Side-chain requirements for a nanobody against a Pandoraea cupin

The site considered here, on a cupin from Pandoraea, poses a problem of mixed chemistry. Nonpolar side chains on its strands and loops lie among acidic residues, so a binder must cover hydrophobic surface while accommodating carboxylates that are costly to strip of water. All structures and binding effects described below are inferred by computation, not observed in experiment.

Target sequence: MTASSTPSLITFAPAQAGEAIFDHPAEARRVSGNPQRVTRPFYTDALGEFDCGEWTCEPGAWCIAFGPHRQEYFSIIEGRIRISDLEGNASEFGPGDACVIPAGFEGVFEVVEPVRKHFVMFERKAT

Starting nanobody: EVQLVESGGGLVQAGGSLRLSCVASGINVRKAWMAWYRQPPGNERDWVATIIIEFSGYADSVKGRFTVSRDNAKNTLYLQMNSLEPEDTATYYCWDQRNDIWGQGTLVTVSS

Predicted complex (target, then binder):
Amino acid sequence: MTASSTPSLITFAPAQAGEAIFDHPAEARRVSGNPQRVTRPFYTDALGEFDCGEWTCEPGAWCIAFGPHRQEYFSIIEGRIRISDLEGNASEFGPGDACVIPAGFEGVFEVVEPVRKHFVMFERKAT
Amino acid sequence: EVQLVESGGGLVQAGGSLRLSCVASGINVRKAWMAWYRQPPGNERDWVATIIIEFSGYADSVKGRFTVSRDNAKNTLYLQMNSLEPEDTATYYCWDQRNDIWGQGTLVTVSS
Repeated sequence: MTASSTPSLITFAPAQAGEAIFDHPAEARRVSGNPQRVTRPFYTDALGEFDCGEWTCEPGAWCIAFGPHRQEYFSIIEGRIRISDLEGNASEFGPGDACVIPAGFEGVFEVVEPVRKHFVMFERKAT
Repeated sequence: EVQLVESGGGLVQAGGSLRLSCVASGINVRKAWMAWYRQPPGNERDWVATIIIEFSGYADSVKGRFTVSRDNAKNTLYLQMNSLEPEDTATYYCWDQRNDIWGQGTLVTVSS
């Protein structure tokens, strides 16, 4: 048995963030604008199933589709978003609000005001 | 079983208009995430337009000229194409995101 270290807590302090990842919604997914998204990862487990960090995004809207093994928890720190399902039911989230996007969800993610959120993405890799 | 059947393609002069139809069965277009793609001769399929809920999105090359819409009573998706250019010549396909089902396509030829 090799010696193992007890893991330390990972806080969401700015000094503990990984390098920022910049992207945009895929063109075929966009419905409004071409917002820049920035991910600052804080922790990813060994299997890449549990991924969390801080995310910011400019105003815009795009289609989302979560597969059967992918779910996201988030809480809004700043800004405002709106998420609509395929039935047309819309929910808005502002500072202090939280949400789970469950596996299989399909709809539209809209950034109404420049947003900053903390997120946890879970994606099961093994069956 | 989900099926998509495109129609309305043909030969049209530059500057003209054409409306494509995609009749769906096995899904309800009102609640579907659907799109139009096109494949120019000798090229890959390119995204043209998406319709989802009350939202629609367009590729830059067609924005302002093409409009996607649907008729829920006929379970049909439309692509209205105005101000057609020779570069719009392609086989046009409709696509259902959830089932990953494509229609057989309808050819549009825009003469200069």

Residues are numbered sequentially along each chain, without an antibody numbering scheme. In the starting model, the binder's Trp33 covers target Arg29, Cys63, Ile64 and Ala65, while its Trp47 and Thr50 meet the helix bearing Glu27 and Ala28. CDR2 lies across the nonpolar surface, and binder Lys31 and Arg98 form salt bridges with target Glu87 and Glu106, respectively. Each variant is made from, and compared with, the best design so far, called the baseline.

1. The Ile53Trp variant is predicted to bind less tightly than the baseline. Ile53, in CDR2, rests against target Ser84, Asp85 and Leu86, whereas the tryptophan variant cannot be placed on the target with confidence. The indole may be too large for this spot, although an uncertain pose cannot establish that. Isoleucine stays.

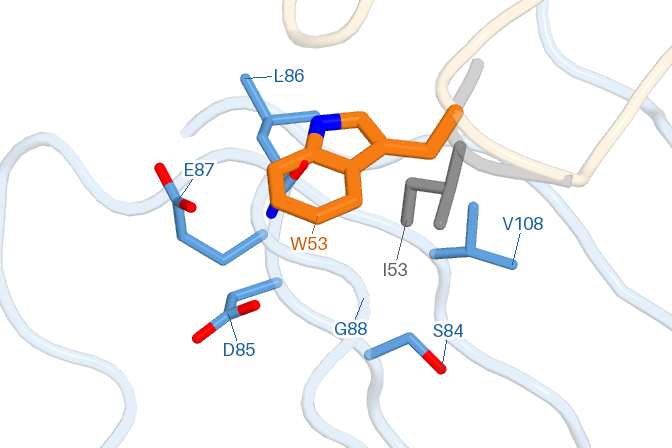
Ile53Trp laid onto the earlier design's pose near target Ser84, Asp85 and Leu86, with the old side chain gray, the new one orange and target residues blue. Throughout, dashed lines are the polar contacts of just the one model drawn; the text goes by what most predictions agree on, which may be fewer bonds.

2. Variant Ile52Val behaves in the model as an improved binder. This CDR2 isoleucine touches target Cys63, Leu86, Gly107 and Val108; valine keeps only Cys63 and Val108. Elsewhere, binder Gln97 gains a hydrogen bond to target Glu106, Lys31 trades its salt bridge with Glu87 for a backbone hydrogen bond, and Ile53 leaves Asp85. The shorter side chain may let the loops settle more comfortably. This variant becomes the baseline.

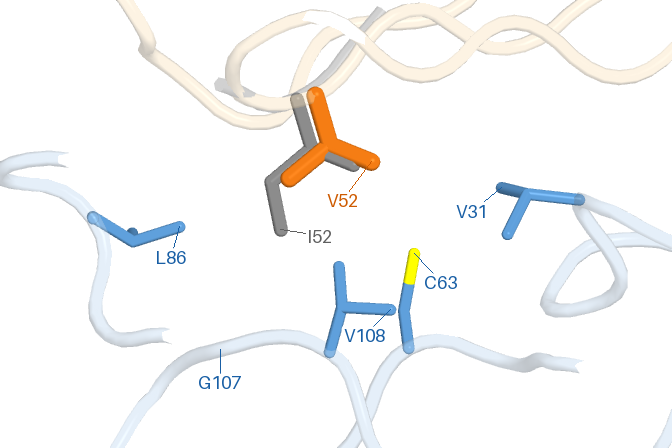
Ile52Val with target Cys63, Leu86, Gly107 and Val108.

3. The Gly57Phe variant is one to drop, with weaker predicted binding. Gly57, in CDR2, only grazes target Arg30 and Val31, while phenylalanine spreads over Ala28, Arg29, Arg30, Val31 and Cys63. However, binder Val52 loses Val108, Ile53 loses Ser84, the Gln97 hydrogen bond breaks, and binder Asp60 approaches the like charge of target Glu27. The ring appears to gain its contacts by displacing more useful ones.

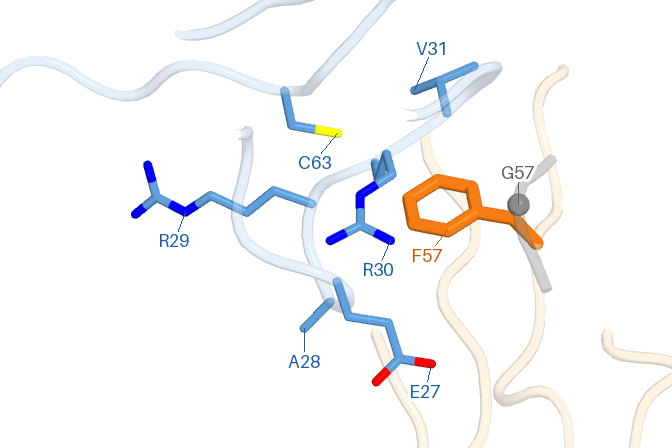
Gly57Phe with target Ala28, Arg29, Arg30, Val31 and Cys63.

4. Against the target, the Arg98Lys variant is expected to perform on par with the baseline. The CDR3 arginine forms a salt bridge with target Glu106, which lysine scarcely reaches. Binder Gln97 also loses its bond to Glu106, while Lys31 returns from the Glu87 backbone to a salt bridge. These changes may offset one another, or each may be worth little. Arginine is retained.

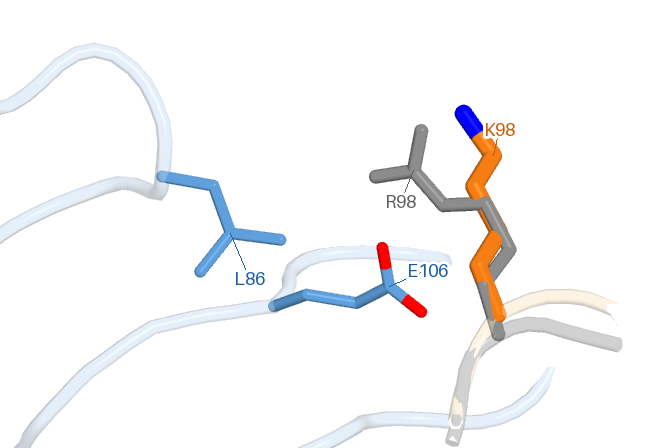
Arg98Lys with target Leu86 and Glu106.

5. The Gln97His swap boosts predicted affinity. Both side chains at this CDR3 position hydrogen-bond to target Glu106, and binder Lys31 again exchanges its backbone bond for a salt bridge with Glu87. The contacts alone do not explain the gain, though the more rigid imidazole may present its donor at a lower entropic cost. His97 joins Val52 in the baseline.

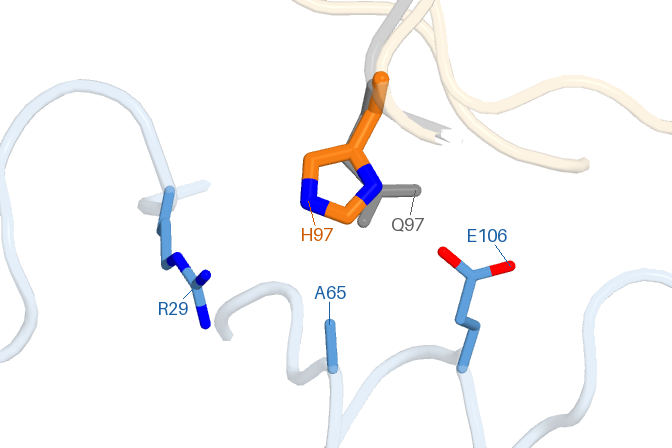
Gln97His with target Arg29, Ala65 and Glu106.

6. Computed binding by the Lys31Asn variant surpasses that of the baseline. The CDR1 lysine lies along target Glu87 and pairs with its charge; asparagine instead hydrogen-bonds to that residue's backbone. An exposed salt bridge must compete with water and restrain a flexible chain, so a short neutral donor plausibly serves better. Asn31 is carried forward.

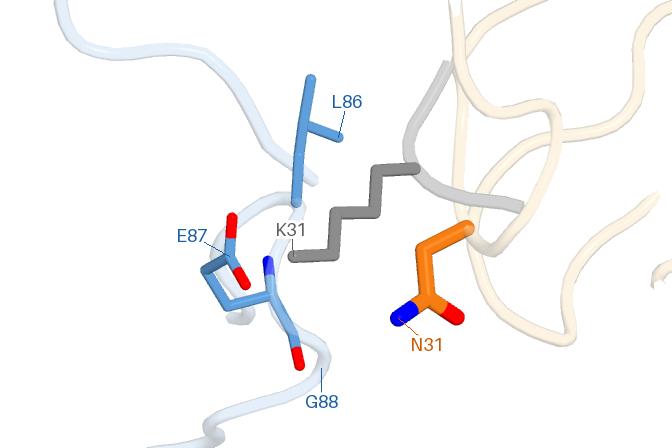
Lys31Asn with target Leu86, Glu87 and Gly88.

7. The Arg98Lys variant, now made with His97 and Asn31 present, is predicted to bind about as tightly as the baseline. The salt bridge with target Glu106 disappears, and lysine finds no lasting partner. With no compensating contact evident this time, the bridge seems to contribute little. The baseline is unchanged.

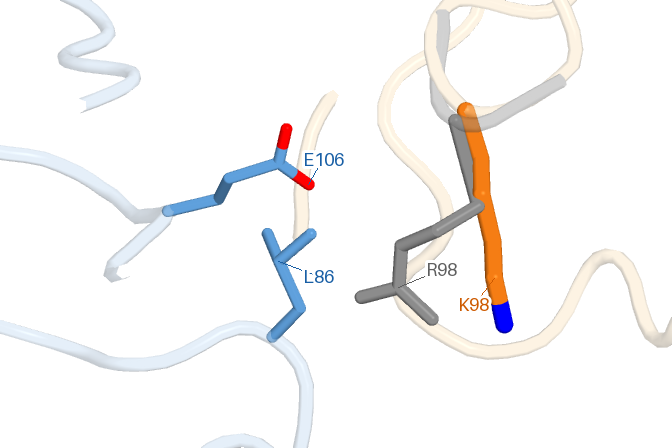
Arg98Lys with target Leu86 and Glu106.

8. Variant Phe55Val is modelled as a severely compromised binder. The CDR2 phenylalanine spans target Val31 and Val108, but valine reaches only Val31. Nonpolar character alone is apparently insufficient: the side chain seems to need the breadth of a ring to cover both. Phenylalanine is kept.

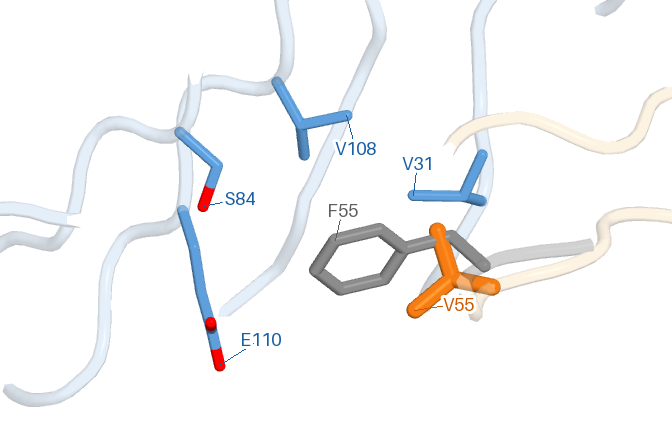
Phe55Val with target Val31, Ser84, Val108 and Glu110.

9. The Asn28Thr variant brings neither gain nor loss in predicted binding. Neither residue at this CDR1 position makes sustained contact with the target, which is consistent with one small polar side chain replacing another outside the interface. The swap is not adopted.

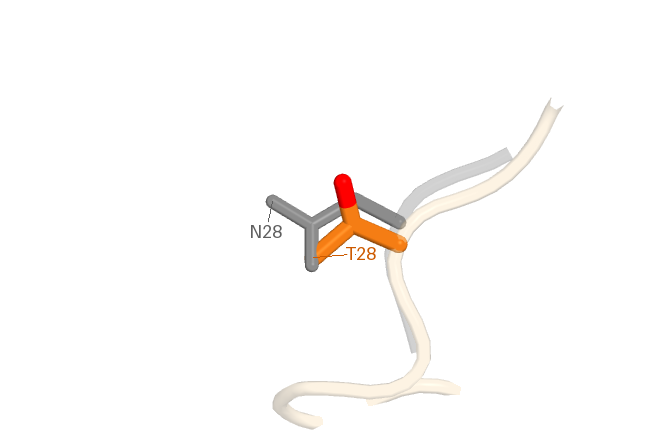
Asn28Thr, with no target residue close enough to be drawn.

10. Against the target, the Asn31Asp variant is expected to perform worse than the baseline. Asparagine's hydrogen bond to the backbone of target Glu87 is lost, and aspartate merely brushes Leu86 and Glu87. Although similar in shape, aspartate lacks the amide donor and brings negative charge toward a glutamate; either could account for the decline. Asn31 remains.

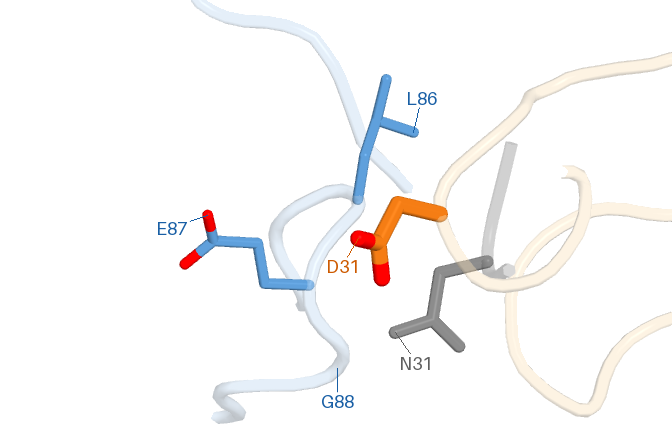
Asn31Asp with target Leu86, Glu87 and Gly88.

11. The Arg98Gly swap leaves predicted affinity essentially intact. Removing the side chain abolishes the salt bridge with target Glu106 and puts no stable contact in its place. Together with the lysine variants, this suggests that the charge pair is dispensable. With nothing gained, arginine stays.

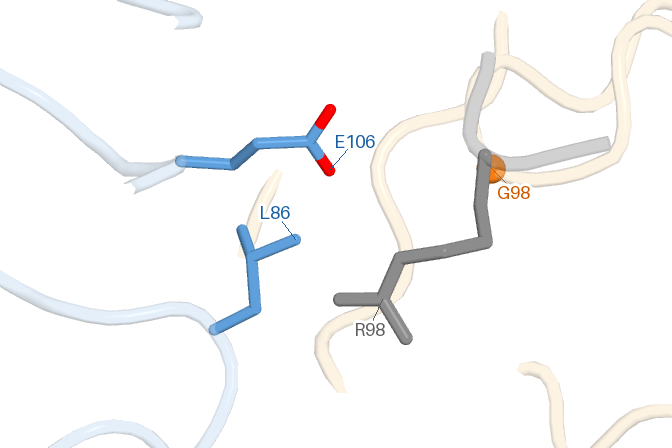
Arg98Gly with target Leu86 and Glu106.

12. Computed binding by the Ile53Lys variant trails far behind that of the baseline. Isoleucine here contacts target Ser84, Leu86 and Val108. Lysine keeps Ser84 and Leu86 and adds a hydrogen bond to the Asp85 backbone, but gives up Val108. The new bond probably cannot repay the lost packing and the partial burial of a charge. Given the tryptophan result as well, a compact aliphatic residue seems preferred, and Ile53 is retained.

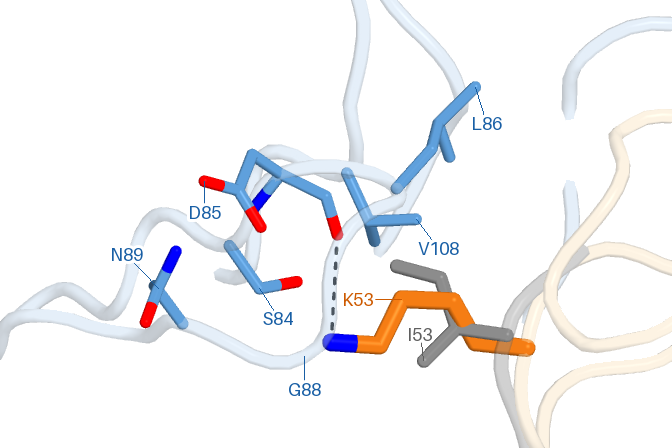
Ile53Lys with target Ser84, Asp85, Leu86 and Val108.

13. The His97Tyr variant is predicted to bind much less tightly than the baseline. Tyrosine settles against target Ala65 and forfeits histidine's hydrogen bond to Glu106. Glutamine and histidine can both make that bond, so the longer phenol probably puts its donor in the wrong place. Histidine is kept.

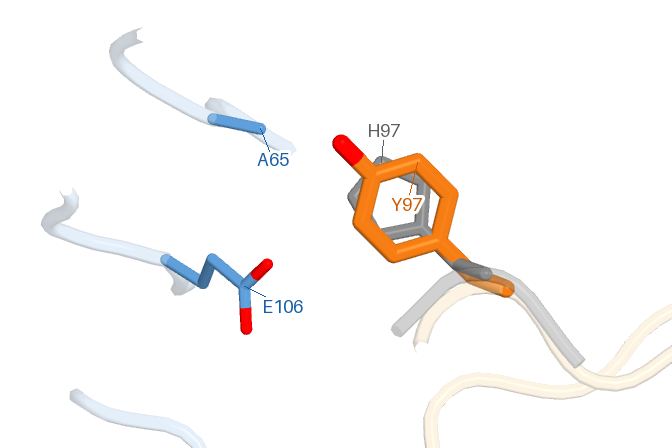
His97Tyr with target Ala65 and Glu106.

14. Variant Ser56Val behaves computationally as a binder equivalent to the baseline. Serine and valine at this CDR2 position both have only glancing contact with target Val31, so the added nonpolar surface presumably finds little to cover. Serine stays.

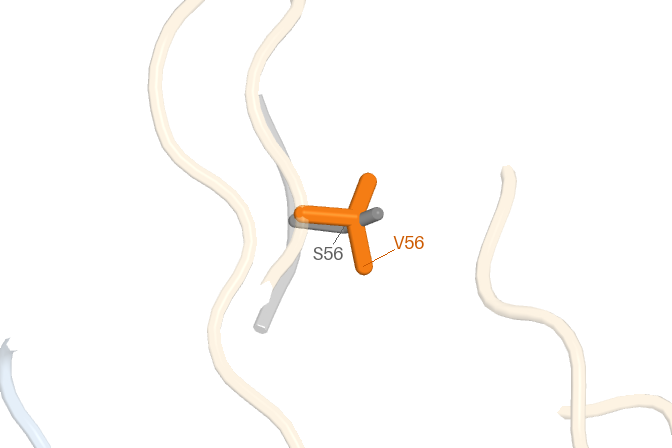
Ser56Val, with no target residue close enough to be drawn.

15. The Ser56Trp variant is discarded, its predicted binding being far weaker. Like serine, tryptophan hardly meets target Val31, and the contacts therefore do not explain the loss. Since valine is tolerated, the much bulkier indole might disturb the CDR2 loop itself, but this is conjecture.

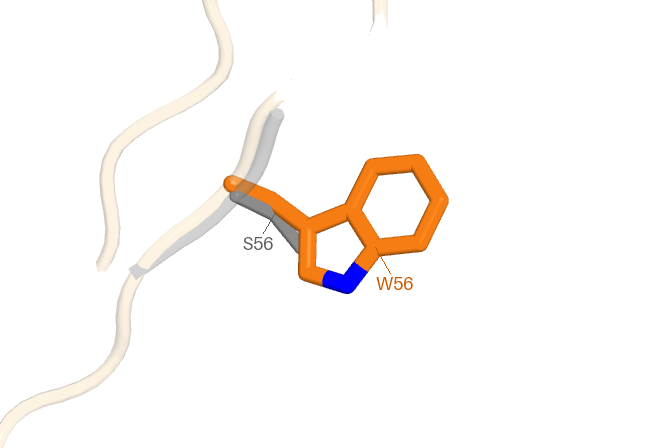
Ser56Trp, with no target residue close enough to be drawn.

16. Against the target, the Phe55Tyr variant is expected to perform level with the baseline. Tyrosine preserves the contacts with target Val31 and Val108, and also reaches Glu110 and hydrogen-bonds to it. That bond may only repay the water displaced from the two polar groups. Set beside the valine variant, the result points to the ring as the important feature. Phe55 remains.

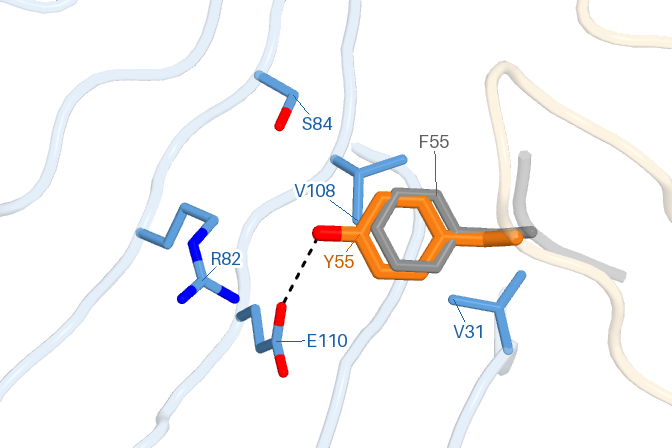
Phe55Tyr with target Val31, Val108 and Glu110.

The best design overall is Lys31Asn + Ile52Val + Gln97His. It is predicted to bind far better than the starting nanobody, and its interface is modelled with confidence.

Final sequence: EVQLVESGGGLVQAGGSLRLSCVASGINVRNAWMAWYRQPPGNERDWVATIVIEFSGYADSVKGRFTVSRDNAKNTLYLQMNSLEPEDTATYYCWDHRNDIWGQGTLVTVSS

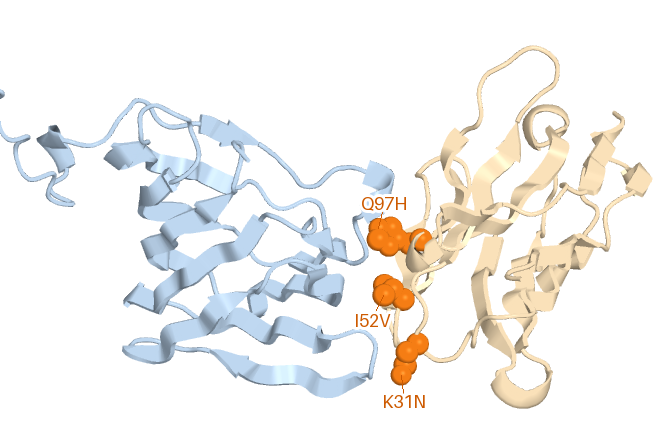
The final complex, with the target pale blue, the binder pale orange and the side chains that differ from the start as orange spheres.

The predictions favor a closely fitted nonpolar CDR2 centered on target Val108: valine at binder position 52 against Cys63 and Val108, isoleucine at 53 against Ser84, Leu86 and Val108, and phenylalanine or tyrosine at 55 spanning Val31 and Val108. Around this core they favor well-placed hydrogen-bond donors, with asparagine at 31 for the target's Glu87 backbone and histidine at 97 for Glu106. The binder's Trp33, Trp47 and Thr50 contact the target in both the starting and final models but are never varied, so their importance is untested, as is the cost of binder Asp60 lying near target Glu27.

Salt bridges appear to offer little at this acidic site: binder position 98 accepts lysine or glycine, and position 31 does better with an amide than with lysine. The predictions argue against tryptophan at 53 or 56, phenylalanine at 57, lysine at 53, aspartate at 31, tyrosine at 97, and shrinking the ring at 55 to valine.